# A minibinder against an AcrR-family regulator

The starting design is a 93-residue minibinder that lays three helices against a largely helical site on an AcrR-family DNA-binding transcriptional regulator from Eubacteriales.

Target sequence: MKTRDKIVIAALDLFSVGGYSRVSVKDIAAAVGIKDASLYKHFKGKAAIFNTIVTEMGERMAEMSHRLSLPDANETNATSFYAALNADTLVALSRQVFLFYWKDDFAAKYRRMLSMEQFYNPEVCAIYRKTFMSDALEYQTTVFAQLIQCGAFIPGDPQVMAMNFYAPIFLLLSRYDGFPEKEAEALALLDAQVREFYRIYRRGTDTQHNTKASGL

Starting binder: SEFLLVLALLGPFDPKSAFRYYSRVFKENPDDPAERERVLTDFAQMILFYAQNNGISDDEDSLRALLEKAGEDEDDTEEFIESVLEAIRRLKQ

Helix 1 sets L5, V6, L9 and L10 against a hydrophobic patch around target L93 and V97. Helix 2 runs along target E59, A62 and H66, while helix 3 spans from H66 to Y139. Of the residues discussed here, those numbered 55 and above belong to the target, and the rest to the binder.

All structures and outcomes are computational predictions, untested by experiment. Each step makes swaps in the best design so far, called the parent sequence.

## Step 1: R38E

Binder R38, in helix 3, rests against target H66 and L70. With glutamate there, predicted binding is far weaker. E38 keeps L70 but loses H66, suggesting that a shorter, acidic side chain serves this histidine poorly.

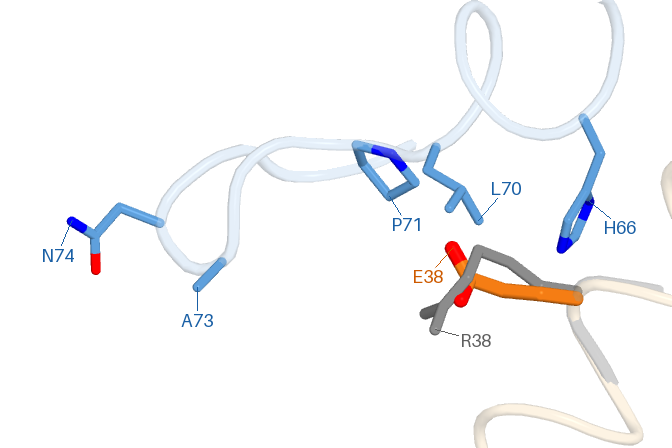
R38E near H66 and L70, with the old side chain gray, the new one orange and target residues blue. Each close-up shows one of several predicted models, with close polar atoms joined by dashes; the description keeps to bonds found in a majority of the models.

## Step 2: E2Q+E35R+N54R

E2, in the N-terminal loop, touches target F81; in helix 3, E35 hydrogen-bonds to H66 and N54 grazes Y139. The combination ranks worse. Q2 adds L93 and a hydrogen bond to the L68 backbone, but R35 lets go of H66. R54 forms a salt bridge with D135 while approaching the positive K130. The lost bond and the repulsion may outweigh the gains.

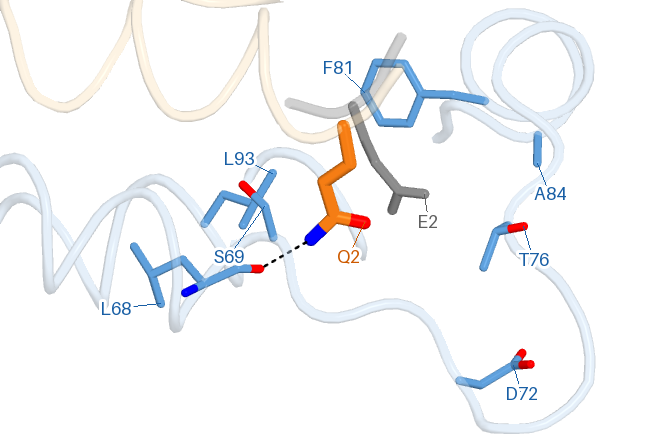
E2Q beside target L68, F81 and L93.

## Step 3: S1W

The terminal S1 only brushes target F81. Tryptophan is predicted to diminish binding. It reaches L85 and L147, but binder L5 loses F81 and A8 loses its backbone hydrogen bond to Q140, so the large ring may unsettle helix 1.

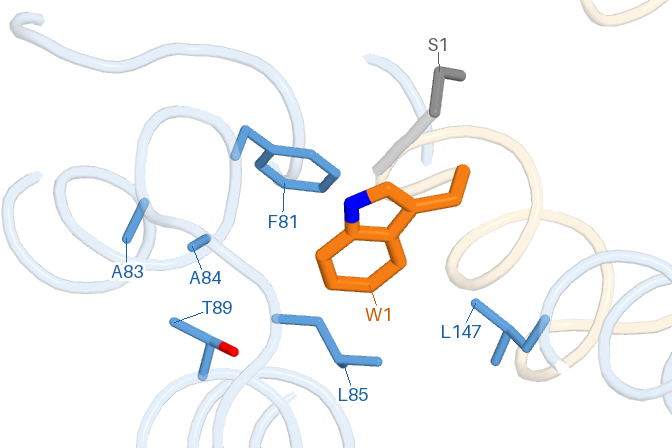
S1W near target F81, L85 and L147.

## Step 4: A18V+D42Y+N53V

A18 in helix 2 skims target A62. In helix 3, D42 hydrogen-bonds to H66, and N53 bonds to T142 while touching Y139. Predicted affinity is lower. V18 meets A62, Y42 lies against H66 and A73 and bonds to the S69 backbone, and V53 touches E138 and Y139. The added packing perhaps fails to repay the original hydrogen bonds.

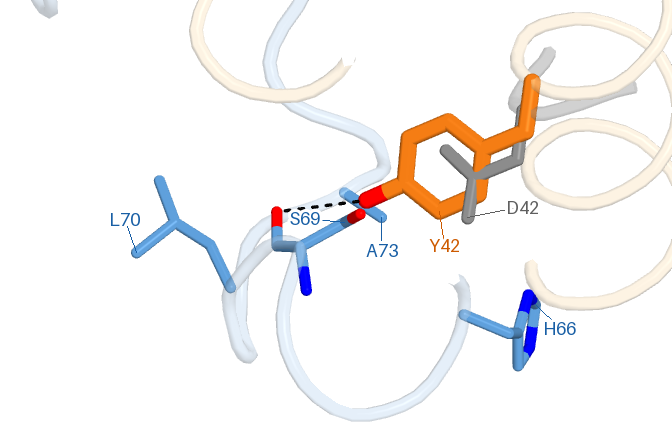
D42Y near target H66, S69 and A73.

## Step 5: E2L+Y21F+Y22F

E2 sits on target F81; in helix 2, Y21 spans E59, A62, E63 and H66, and Y22 touches H66. This variant ranks far better and becomes the parent sequence. L2 settles against A84 and L93, while both phenylalanines keep H66 and F21 gives up E59. Replacing a charge with leucine beside a hydrophobic patch is a plausible gain, though these swaps cannot be credited separately.

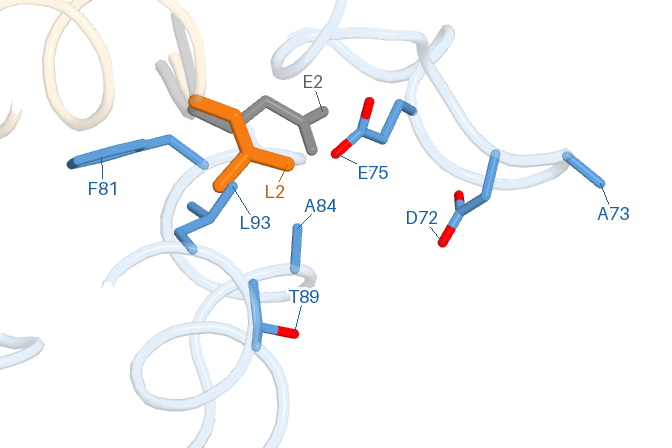
E2L among target F81, A84 and L93.

## Step 6: R20K+F21R+D42E

R20 forms a salt bridge with target E59, F21 covers A62, E63 and H66, and D42 bonds to H66. Together these swaps are predicted to be very damaging. K20 and E42 keep their partners, but R21 loses H66, as does the unchanged R38. Disruption around that histidine is a likely cost.

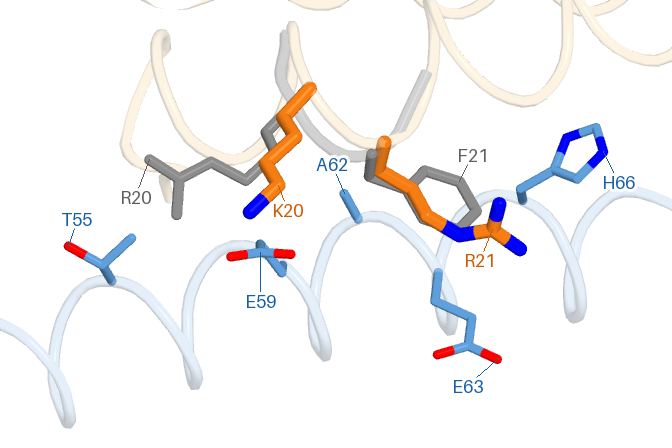
F21R and R20K along target E59, E63 and H66.

## Step 7: F21K

Here only the ring covering target A62, E63 and H66 is replaced. Predicted binding is much weaker. K21 reaches E59 and forms a salt bridge with E63, yet leaves H66. An exposed ion pair apparently cannot substitute for aromatic packing against the histidine.

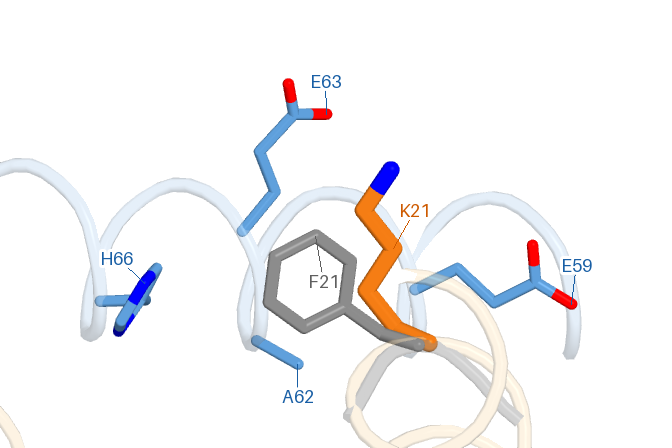
F21K beside target E59, A62, E63 and H66.

## Step 8: G11W+P12V+N53H

In the loop after helix 1, G11 grazes target M61 and Y139, and P12 rests on T131, D135 and Y139; N53 contacts Y139 and T142. The variant ranks far worse. It cannot be placed reliably on the target, so contacts offer no explanation. The turn may depend on the unusual backbone preferences of glycine and proline.

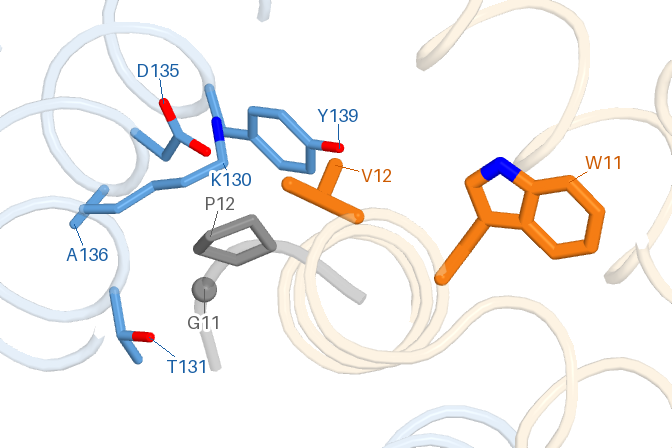
P12V and G11W overlaid on the parent's pose, near target T131, D135 and Y139.

## Step 9: L2I

L2 lies against target A84 and L93. Isoleucine is predicted to be tolerated, with little change, and leucine stays. I2 keeps L93 and trades A84 for T89, suggesting that this patch accepts either aliphatic shape.

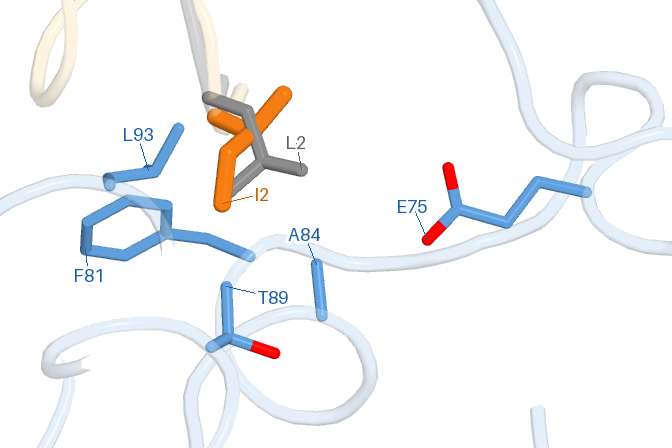
L2I near target A84, T89 and L93.

## Step 10: S1W+F3Q+D42H

S1 brushes target F81, F3 in helix 1 covers S65 and S69, and D42 bonds to H66. Predicted affinity is much lower. W1 gains packing around F81, but Q3 scarcely reaches S69. H42 bonds to S65 and S69 instead of H66, and binder R38 also loses H66. Since S1W alone already ranks worse in step 3, several costs may combine.

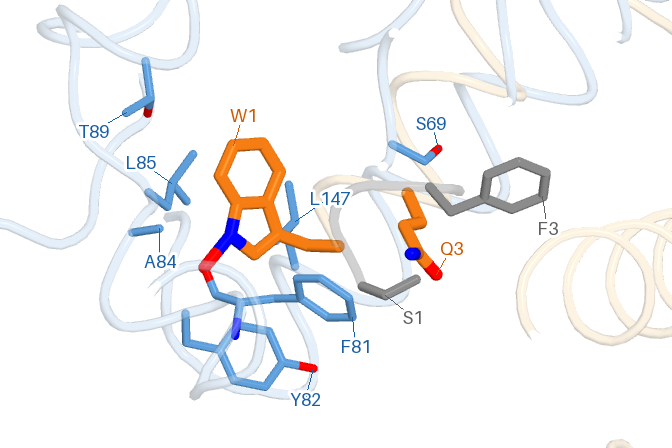
S1W and F3Q near target S69, F81 and L85.

## Step 11: L4I+F22Y+Y50W

L4 lightly touches target V143 and Q146, F22 rests on H66, and Y50 skims Y139. Predicted binding is essentially unchanged, and the parent sequence is kept. I4 and W50 remain peripheral, while Y22 keeps H66 and adds a hydrogen bond to S65. Either ring seems acceptable at position 22.

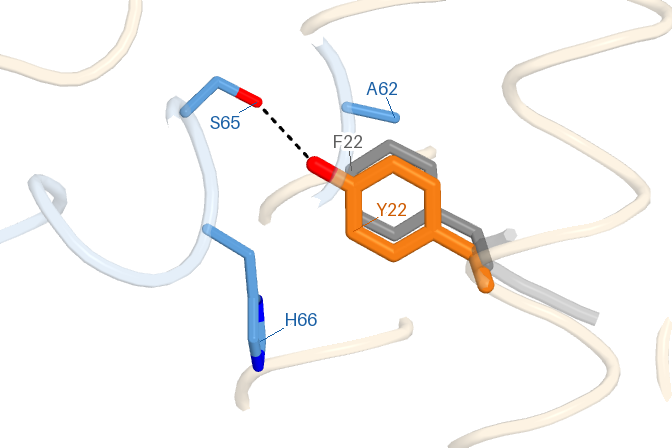
F22Y beside target S65 and H66.

## Step 12: R38F+F49R+Q52N

R38 now bonds to both the backbone and side chain of target H66 and touches L70 and P71. Further along helix 3, F49 covers Y139, T142 and V143, and Q52 grazes T142 and Q146. The swaps are predicted to diminish binding sharply. F38 loses H66, R49 loses V143, N52 disengages, and binder N53 no longer bonds to T142. Phenylalanine cannot supply arginine's hydrogen bonds, and both of this helix's contact patches probably suffer.

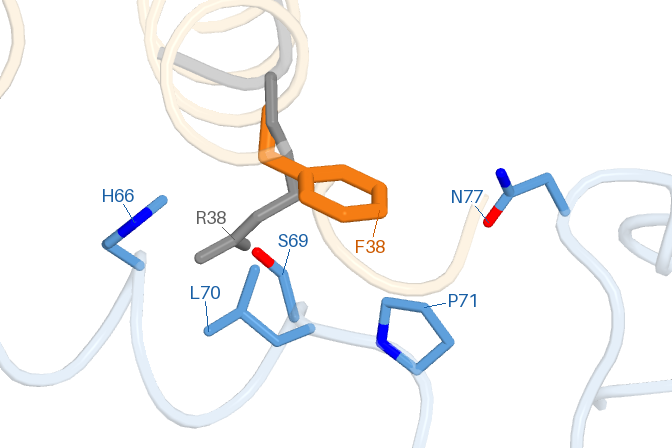
R38F near target H66, L70 and P71.

## Step 13: F13I

F13, in the loop before helix 2, touches only target M61 in the parent sequence. Isoleucine is predicted to boost binding and is carried forward. I13 contacts G58 and A62 as well as M61. Its compact, branched shape probably fits the shallow surface formed by glycine and alanine better than a ring does.

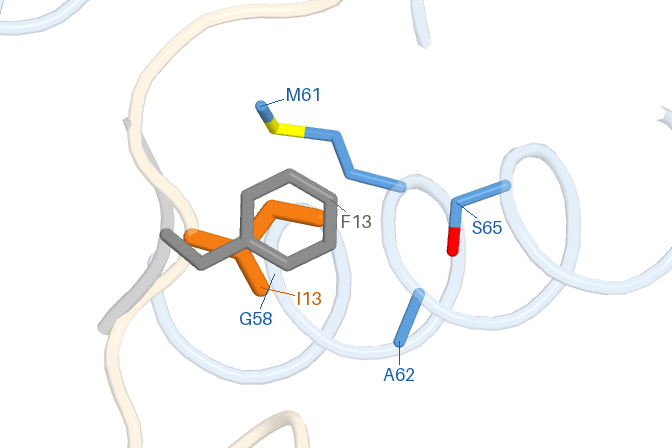
F13I against target G58, M61 and A62.

## Step 14: F22I+R38M+D42E

F22, R38 and D42 all converge on target H66, the latter two also bonding to S69. Predicted affinity is far lower. E42 holds H66 but not S69, I22 has no lasting contact, and M38 lies on S69 and L70 without hydrogen bonds. Dismantling this cluster is the likely problem, although binder F49 and N53 lose contacts too.

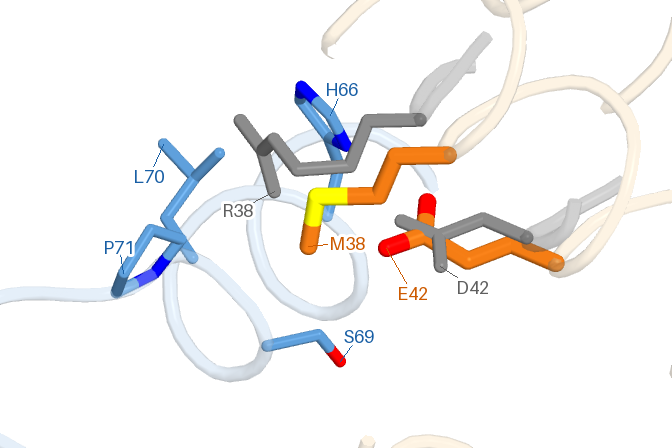
R38M and D42E around target H66, S69 and L70.

## Step 15: A8V+L9Y+Q52N

In helix 1, A8 nestles against target Y139, Q140 and V143, and L9 against L93, V97 and F165; Q52 skims T142 and Q146. The result ranks much worse. Y9 makes broader contacts and bonds to the L90 backbone, V8 trades Y139 for F165, and N52 stays marginal. Binder L2 loses L85 and L93, hinting that the extra bulk shifts the helix.

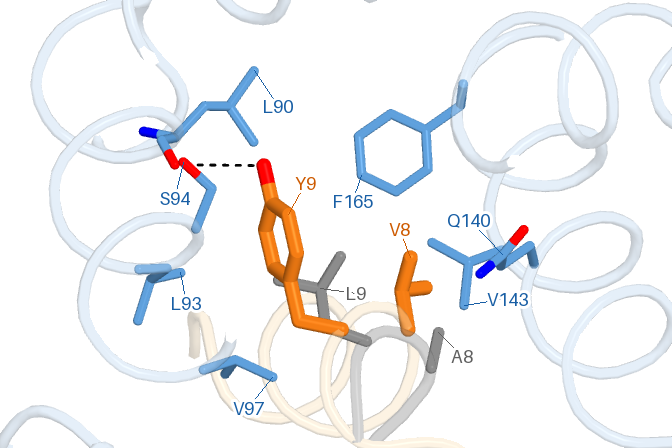
L9Y and A8V among target L90, L93, Q140 and F165.

## Step 16: S1A

S1 makes only glancing contact with target L70, D72, S80 and F81. Alanine ranks about the same, so serine remains. A1 touches E75, but the choice between small side chains seems to matter little at this terminus.

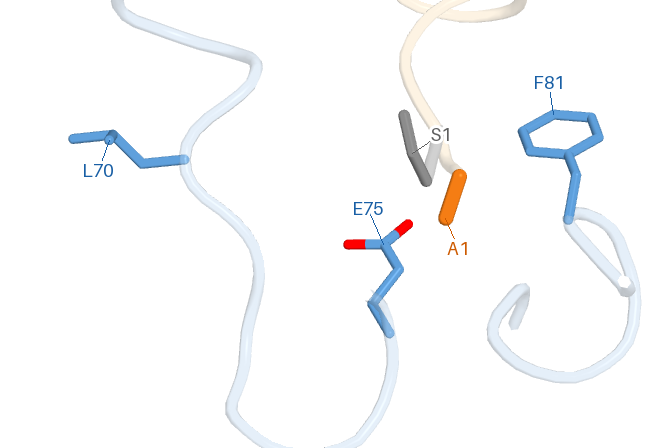
S1A near target L70, E75 and F81.

## Step 17: L10F+P12S+N53R

L10 sits among target M64, S65, V97 and F100, P12 on T131, D135 and Y139, and N53 by Y139 and T142. The set is predicted to be highly damaging. F10 adds packing with L68 and Y101, S12 bonds to D135, and R53 exchanges the T142 bond for a salt bridge with E138. Binder L2 meanwhile loses A84, L85 and T89. Crowding of helix 1 or loss of proline's rigidity could be responsible.

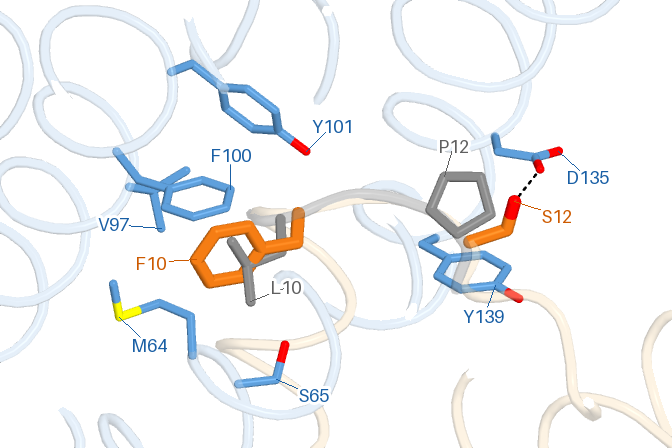
L10F and P12S near target M64, F100, D135 and Y139.

## Step 18: A8L+P12D+Q45Y

A8 fits against target Y139 and V143 with its backbone bonded to Q140, P12 rests on T131, D135 and Y139, and Q45 in helix 3 has no stable partner. Predicted binding is far weaker. L8 abandons alanine's contacts for F165, and binder L2 loses much of its packing. D12 pairs with K130 but sits near the acidic D135, while Y45 hardly engages. Both bulk and repulsion may contribute.

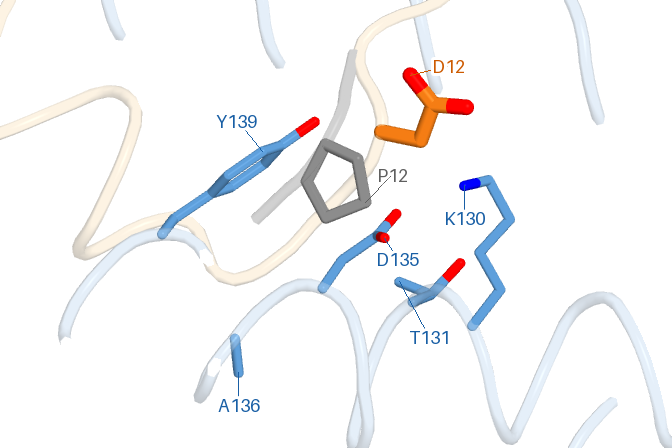
P12D near target K130, D135 and Y139.

## The resulting design and what the target wants

The best design carries E2L+Y21F+Y22F from step 5 and F13I from step 13. It ranks far better than the start, and its interface is predicted with confidence.

Final binder: SLFLLVLALLGPIDPKSAFRFFSRVFKENPDDPAERERVLTDFAQMILFYAQNNGISDDEDSLRALLEKAGEDEDDTEEFIESVLEAIRRLKQ

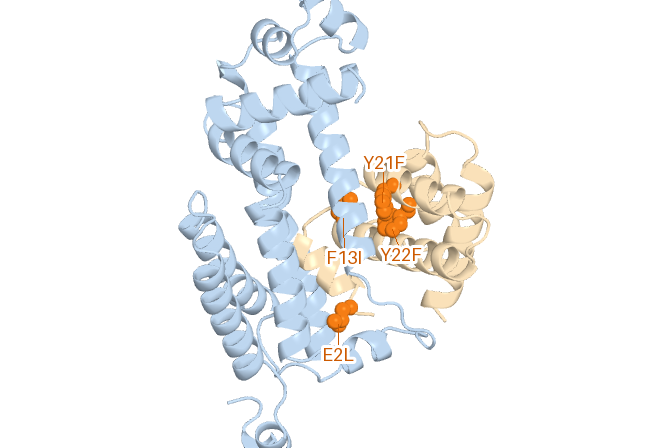
The final complex, with the target pale blue, the binder pale orange and side chains changed from the start as orange spheres.

The predictions favor a hydrophobic helix 1 face of moderate bulk: L5, V6, L9 and L10 around target L93 and V97, a small A8 beside Q140, and leucine or isoleucine just before the helix at position 2. In the following loop they favor isoleucine over phenylalanine at 13, with G11 and P12 retained.

Target H66 is best served by aromatic rings at binder positions 21 and 22 and hydrogen bonds from E35, R38 and D42. On the flanks, the best design keeps R20 and R24 paired with target E59, and F49 and N53 against Y139 and T142.

The predictions disfavor tryptophan at 1, a positive charge at 21, replacement of R38 and, judging only from combined swaps, larger side chains at 8 to 10. New salt bridges or extra packing tend not to help when they cost the hold on H66 or the seating of helix 1.